# Reading side-chain substitutions in a minibinder for shikimate kinase

How can a small helical protein hold on to a surface that is part oily and part polar? This site on shikimate kinase from Bacillales sets hydrophobic side chains on a helix and strands beside charged groups and the exposed backbone of loops. A binder has to cover the nonpolar surface without leaving buried polar groups short of partners.

All structures and binding effects here are computational predictions, not experimental measurements.

Target sequence: MGVIFVTGLSGVGKTSVLRKLENEGYDVVDTDEHGFTKKITTVEGEEIVWDEEKISHLIERRKRSHLVLSGCYSNQGKFYQSFDYVVLLEVPLDVMLDRVNQRDTNPYGKHPGERAAIIESFTYVLPKLRASANVVIDTSKVGISETADRLKSLMIIANQVRI

Starting binder, 80 residues: QENKEIFITFKSEFKDFLRFVRRLKKRKGSDSAELLDLIQSFLNQMLDKFEEIREAGDKELLKAFLEMFKEFKEFQKEFR

Structure prediction before any mutation:
Amino acid sequence: MGVIFVTGLSGVGKTSVLRKLENEGYDVVDTDEHGFTKKITTVEGEEIVWDEEKISHLIERRKRSHLVLSGCYSNQGKFYQSFDYVVLLEVPLDVMLDRVNQRDTNPYGKHPGERAAIIESFTYVLPKLRASANVVIDTSKVGISETADRLKSLMIIANQVRI
Amino acid sequence: QENKEIFITFKSEFKDFLRFVRRLKKRKGSDSAELLDLIQSFLNQMLDKFEEIREAGDKELLKAFLEMFKEFKEFQKEFR
């Protein structure tokens, strides 16, 4: 019974790690899907953020089920007290851009404006994610299987602390 | 017996690490990138060692490591 949050910029391996954990019987939620986000208006334009009511309900309903959720949204920090561990997955910028370019099913990084947004996030968002994380894993050095193993260890630790 | 000695050594290293980082915090500030990197490097070593102990099935040693993780989690709050 614990809640692990996996965050990181596009291309760091969040989806691959969650898929592996799901295949091993963990309760996983990729918050990029299934209506956990909404659009808001900011001074810089429209932004996709977590729907905070839906995220709150998700955490409350599933905290008994070894929940692993993933996402990277500007309002996620409001929920860090609800997570037993916040895990940042990161890679060097050139690795991140290469991974996004190699994904045929995700067009996010193929548009020039979207690539610029990824680079800007690496420059201005990633340091804040690193400072707020409990655990930081460089997925260019640590494979998906080993990353999943570390997340499973964190879930075991979280369950013992709660009990 | 060998696992117990390895744990005692690691626990001593853990205590020394916490002391070292607290001293360095006084010199560099709590948000230093160097401090955060040191904390992450040690934490990942702890996780690797924990996994080894879990695979070996030593339940008493596993419980002792869990207490170190509780202490480390409280320690990390000093840097937020």

The binder meets the target mainly through its second and third helices. Each candidate carries one or two substitutions in the binder and is compared with the reference, the best design so far.

## 1. L43M and N44L

Q: What happens when L43M and N44L are made together in helix 2?

A: The pair is predicted to stabilize the complex. Met43 keeps the leucine's contact with target Val135 and also reaches Tyr85. Leu44 gives up the asparagine's hydrogen bonds to target Arg150 and the Val136 backbone, and lies against Val135 and Arg150. Binder Gln40 rearranges its backbone hydrogen bonds, while binder Asp37 loses its salt bridge to target Arg130.

Added nonpolar packing may outweigh the lost polar contacts, though neither substitution can be credited alone. Both are carried forward.

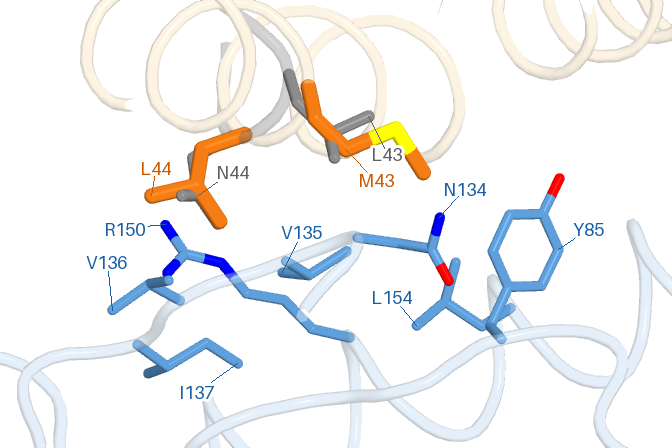
L43M and N44L near target Tyr85, Val135, Val136 and Arg150, with old side chains in gray, new ones in orange and target residues in blue. The close-ups each come from a single predicted structure, whose polar contacts are dashed; the description keeps to bonds found in a majority of the models.

## 2. F50V

Q: How does F50V, farther along helix 2, affect the complex?

A: Computed binding goes down sharply. Phe50 spans target Ser153, Ile156 and Ile157, whereas valine reaches only Ile157. Both side chains are hydrophobic, so the likely problem is size: the short valine leaves part of the target helix uncovered. Phe50 stays.

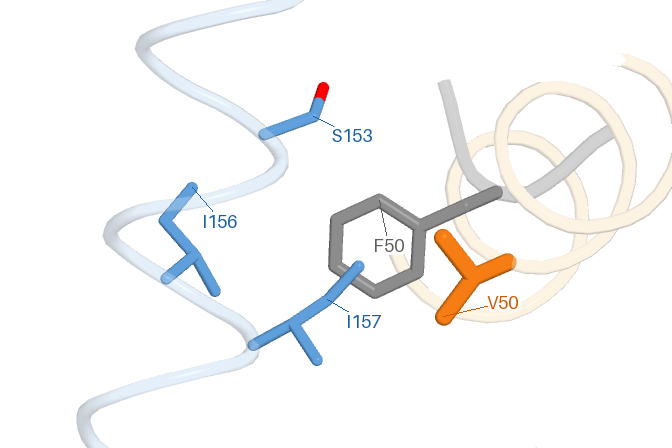
F50V beside target Ser153, Ile156 and Ile157.

## 3. K70R

Q: What does K70R do in helix 3?

A: Predicted binding is essentially unchanged. Lys70 only grazes target Val161, and arginine makes similarly faint contact with Gln160 and Arg162. One long, positively charged side chain seems to serve as well as the other at this edge. The reference keeps lysine.

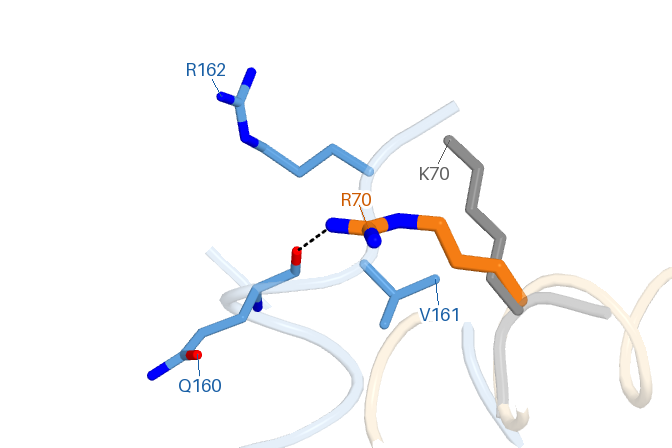
K70R near target Gln160, Val161 and Arg162.

## 4. L66Y

Q: How does the design respond to L66Y in helix 3?

A: The modelled interface improves. Tyr66 retains the leucine's contacts with target Ile157 and Gln160 and extends to Ile156, which binder Phe50 stops touching. Binder Lys73 also settles against target Asp84. A broad ring with a polar tip plausibly suits this meeting of isoleucines and glutamine. L66Y joins the reference.

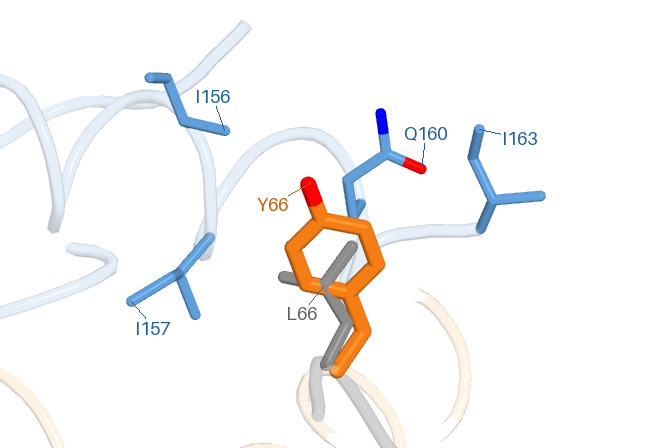
L66Y with target Ile156, Ile157 and Gln160.

## 5. Q76K

Q: What follows from Q76K, late in helix 3?

A: It is predicted to impair binding. Gln76 rests on target Asn134 and hydrogen-bonds to both its backbone and its side chain; lysine merely brushes Ala133 and Asn134. Binder Lys73 also loses its hold on target Asp84. An amide can both donate and accept hydrogen bonds, while lysine only donates, which may explain the poorer match. Gln76 is retained.

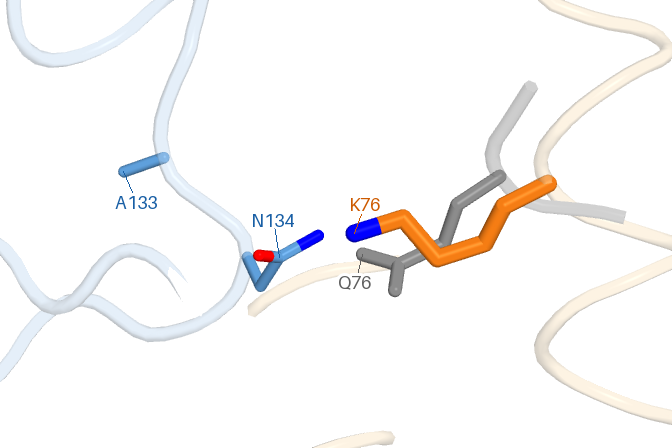
Q76K next to target Ala133 and Asn134.

## 6. L47R

Q: What is the effect of L47R in the middle of helix 2?

A: The substitution is predicted to destabilize the complex severely. Leu47 sits against target Leu154, but the arginine candidate yields no reliable bound arrangement, so its contacts cannot be described. A reasonable inference is that a long, charged group fits badly in this nonpolar spot, where it would have to shed water. Leucine remains.

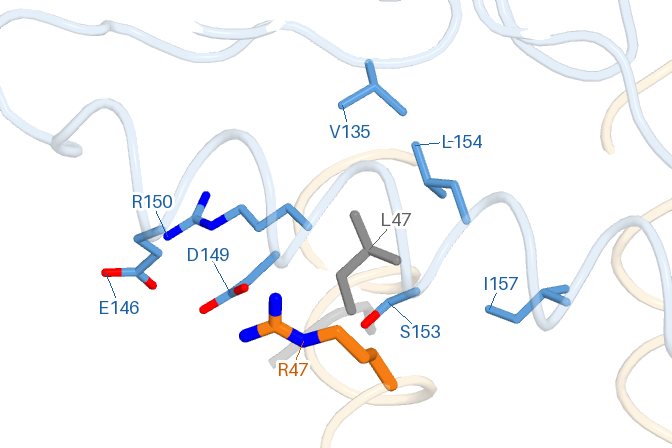
L47R in the vicinity of target Val135, Arg150, Leu154 and Ile157.

## 7. F69I and K70W

Q: How do F69I and K70W fare together in helix 3?

A: The combination is computed to be unfavorable. Ile69 touches target Ile157, as the phenylalanine does. Trp70 spreads over target Gln160, Val161 and Arg162, where lysine meets only Val161. Meanwhile, binder Lys73 loses its salt bridge to target Asp84, and binder Gln76 loses its hydrogen bond to the Asn134 side chain.

The wider contact may come at the expense of polar interactions farther along the helix, but the cost cannot be assigned to either substitution. Neither is kept.

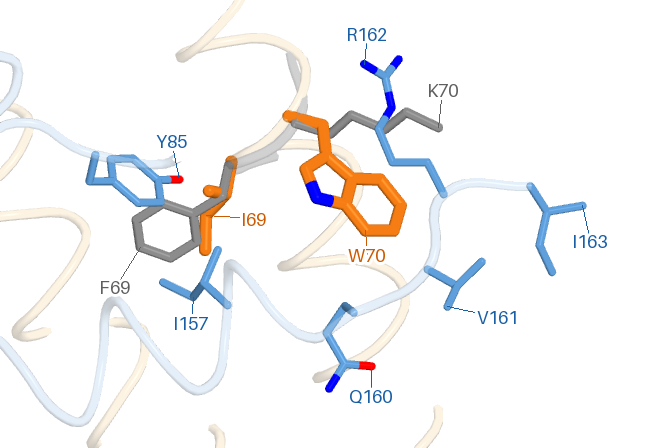
F69I and K70W with target Ile157, Gln160, Val161 and Arg162.

## 8. K70L

Q: What happens with K70L on its own?

A: Computed binding goes down. Leucine and lysine both lie against target Val161, so the contacts do not explain the difference. Since arginine is tolerated and the tryptophan-containing candidate is not, this edge position may prefer a flexible, charged side chain. Lys70 stays.

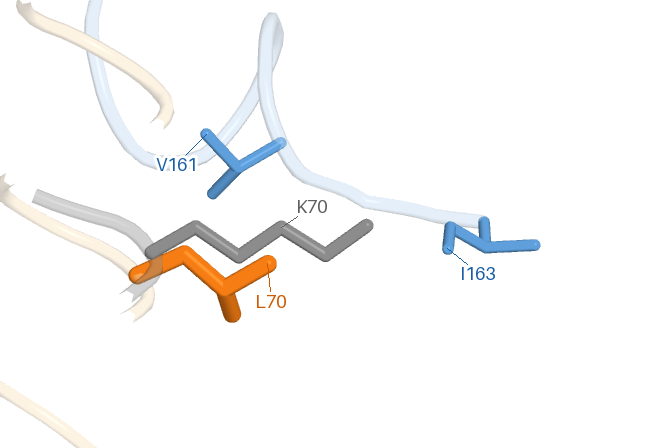
K70L near target Val161 and Ile163.

## 9. K73N

Q: How does K73N in helix 3 affect the design?

A: The modelled interface is about as good as before. Lys73 engages target Asp84 through packing, a salt bridge and a backbone hydrogen bond. The shorter asparagine instead rests on target Tyr85 and hydrogen-bonds to it. One set of polar contacts apparently compensates for the other, and the reference is unchanged.

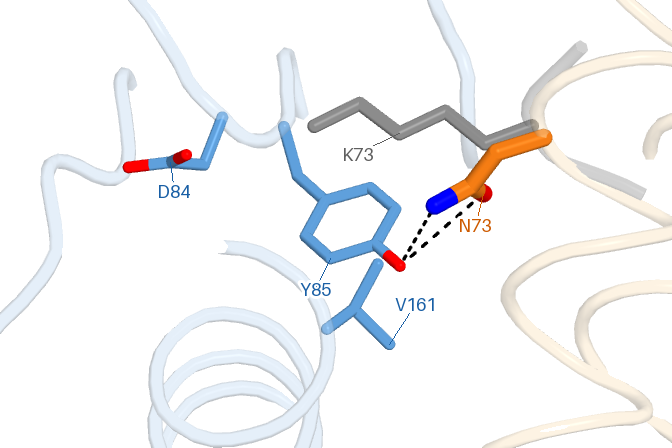
K73N beside target Asp84 and Tyr85.

## 10. R54K

Q: What comes of R54K, near the end of helix 2?

A: Computed binding holds roughly level. Arg54 leans on target Ile156, whereas lysine forms a hydrogen bond with Ser153. The charge is preserved, and the exchanged contacts seem to be of similar worth. Arg54 is retained.

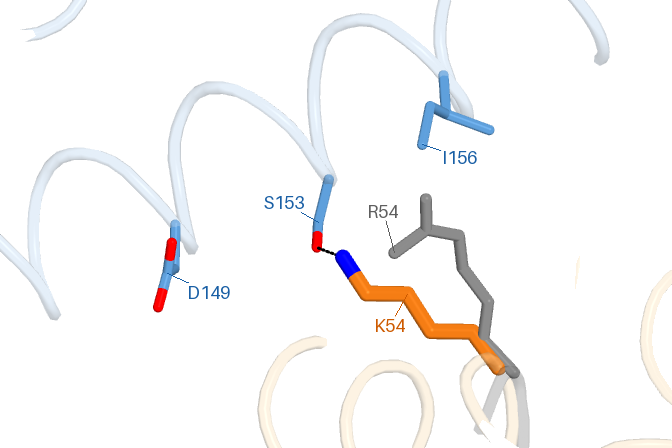
R54K with target Ser153 and Ile156.

## 11. Q76Y

Q: How does the complex respond to Q76Y?

A: The modelled interface deteriorates greatly. No trustworthy bound structure emerges for the tyrosine candidate, so there are no new contacts to compare with glutamine's hydrogen bonds to target Asn134. A rigid ring is probably unable to reproduce the geometry of that amide pairing. The substitution is dropped.

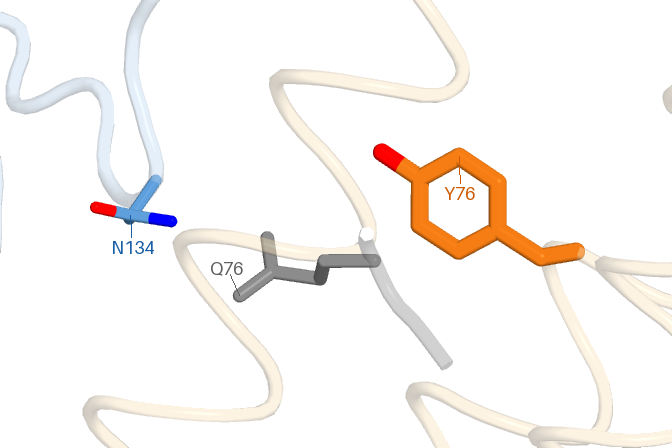
Q76Y near target Asn134, with the variant laid onto the earlier design's pose.

## 12. F72I

Q: What does F72I do in helix 3?

A: It is predicted to improve binding. Neither phenylalanine nor isoleucine makes lasting contact with the target here, but other binder residues shift. Met43 moves from target Tyr85 to Asn134, Phe50 takes Ile156 back from Tyr66, and Phe65 reaches Ile157. Binder Glu51 loses a hydrogen bond to target Ser153.

The benefit appears indirect, perhaps because the smaller side chain lets the binder's helices settle differently. F72I is carried forward.

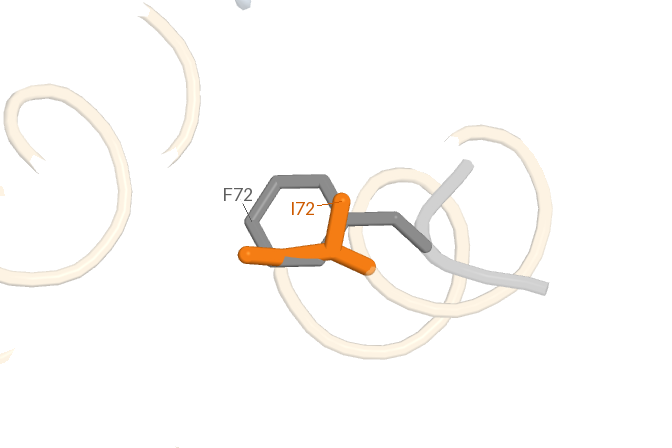
F72I, with no target residue close enough to be drawn.

## 13. R80Q

Q: What is the effect of R80Q at the binder's C-terminus?

A: The substitution is computed to be about neutral. Glutamine preserves the arginine's hydrogen bonds to the backbone of target Ala131 and Ala133, although it no longer rests on Ser132. This suggests that hydrogen bonding matters more here than positive charge. The reference keeps Arg80.

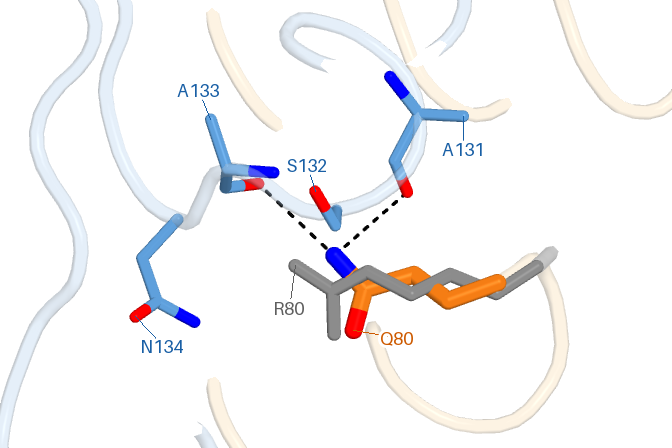
R80Q along target Ala131, Ser132, Ala133 and Asn134.

## 14. Q76Y

Q: How does Q76Y fare in the reference that now contains Ile72?

A: It is predicted to destabilize the complex, though less severely than before. Tyr76 lies against target Asn134 but makes none of glutamine's hydrogen bonds. Binder Met43 swings back to target Tyr85, and binder Phe50 and Phe65 lose Ile156 and Ile157, respectively. Together with the lysine result, this suggests that Asn134 needs a well-matched hydrogen-bonding partner. Gln76 stays.

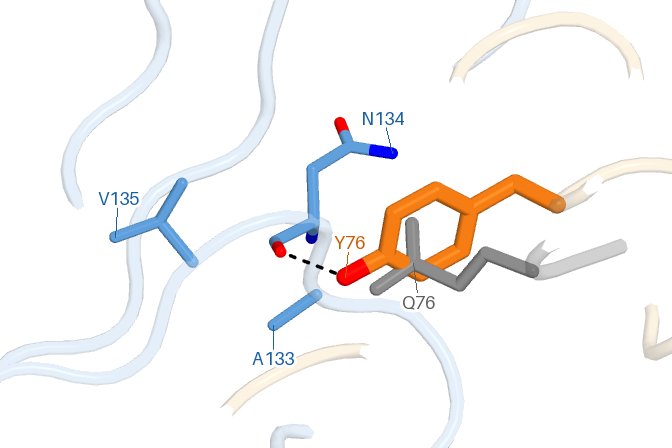
Q76Y beside target Ala133, Asn134 and Val135.

## 15. D48E

Q: What happens with D48E in helix 2?

A: Predicted binding changes little. Asp48 forms a salt bridge with target Arg150, while glutamate simply packs against that residue. Both acids sit near the like-charged target Glu146. Extra packing, including binder Leu44 against target Val135, may offset the lost salt bridge. Asp48 remains.

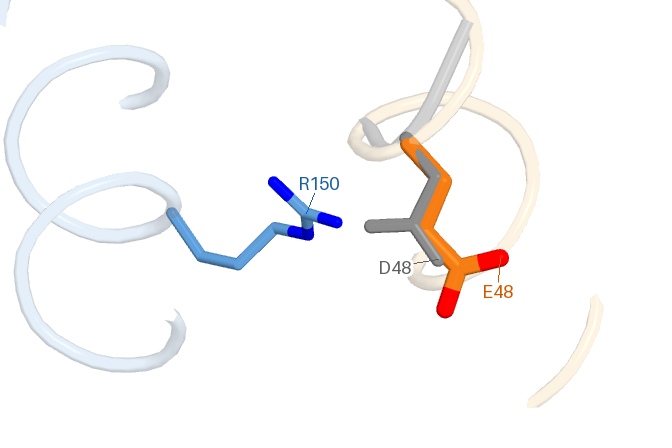
D48E next to target Arg150.

## 16. F79V

Q: How does the design respond to F79V at the end of helix 3?

A: Computed binding stays about the same. Neither side chain touches the target consistently, although neighboring binder Arg80 gains a hydrogen bond to the backbone of target Ser132. The ring seems to matter little to the interface. Phe79 is kept.

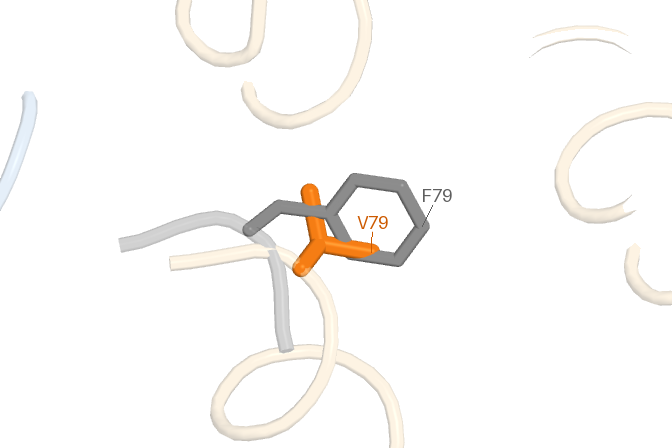
F79V, with no target residue near enough to appear.

## 17. F65L and F69Y

Q: What follows when F65L and F69Y are combined in helix 3?

A: The modelled interface deteriorates. Leu65 loses the phenylalanine's contact with target Ile157. Phe69 bridges target Tyr85, Leu154 and Ile157, but tyrosine retains only Ile157. A shorter reach at 65, an awkward hydroxyl at 69, or both could be responsible for the thinner hydrophobic packing. Both phenylalanines stay.

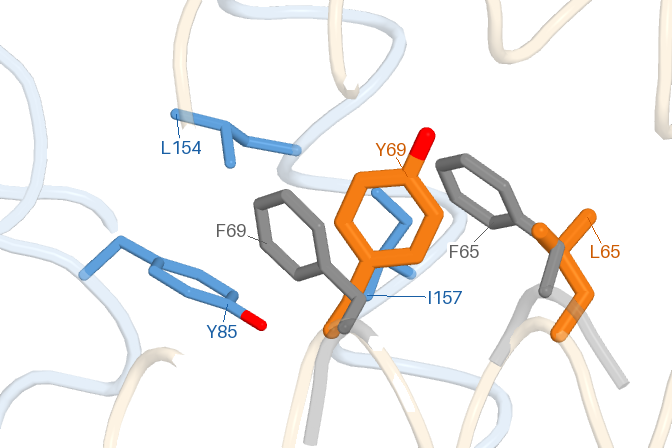
F65L and F69Y with target Tyr85, Leu154 and Ile157.

## 18. L44F

Q: What does L44F do in helix 2?

A: It is computed to be strongly unfavorable. Phe44 keeps the leucine's contact with target Arg150 and adds Ile137. Over on helix 3, however, binder Phe65 loses target Ile157, and binder Phe69 loses Tyr85 and Leu154. The bulky ring may tilt the binder, buying a local contact at the cost of central packing. Leu44 is retained.

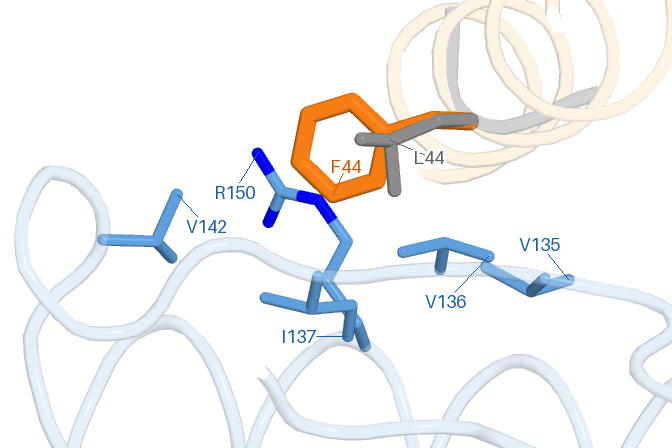
L44F among target Val135, Val136, Ile137 and Arg150.

## The resulting design

The best design overall is candidate 12, which carries L43M, N44L, L66Y and F72I. It is predicted to bind far better than the starting design, and its interface is modelled with confidence.

Final binder: QENKEIFITFKSEFKDFLRFVRRLKKRKGSDSAELLDLIQSFMLQMLDKFEEIREAGDKELLKAFYEMFKEIKEFQKEFR

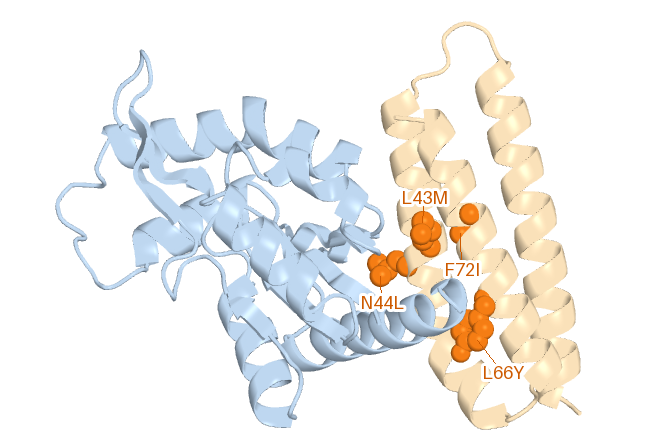
The whole final complex, with the target in pale blue, the binder in pale orange and side chains that differ from the start as orange spheres.

## What this target wants from a binder

The predictions favor a closely fitted hydrophobic center. Binder Leu47 covers target Val135 and Leu154, while Phe50, Phe65, Tyr66 and Phe69 gather around target Ile157. A large ring is favored at 50, and tyrosine over leucine at 66. The evidence for phenylalanine at 65 and 69, and for Met43 with Leu44, comes only from paired substitutions. Just off the interface, isoleucine is preferred to phenylalanine at 72.

Along the target's loops, the models favor hydrogen-bonding side chains. The clearest case is binder Gln76 paired with target Asn134, with binder Gln40 and Arg80 engaging nearby target backbone. Other polar positions allow some choice: Asp or Glu at 48, Arg or Lys at 54 and 70, Lys or Asn at 73, and Arg or Gln at 80.

The predictions argue most strongly against arginine at 47, shrinking 50 to valine, enlarging 44 to phenylalanine, and tyrosine at 76. Lysine at 76 and leucine at 70 are also disfavored. Added bulk is expected to help only where it leaves the central packing and the bordering hydrogen bonds largely intact.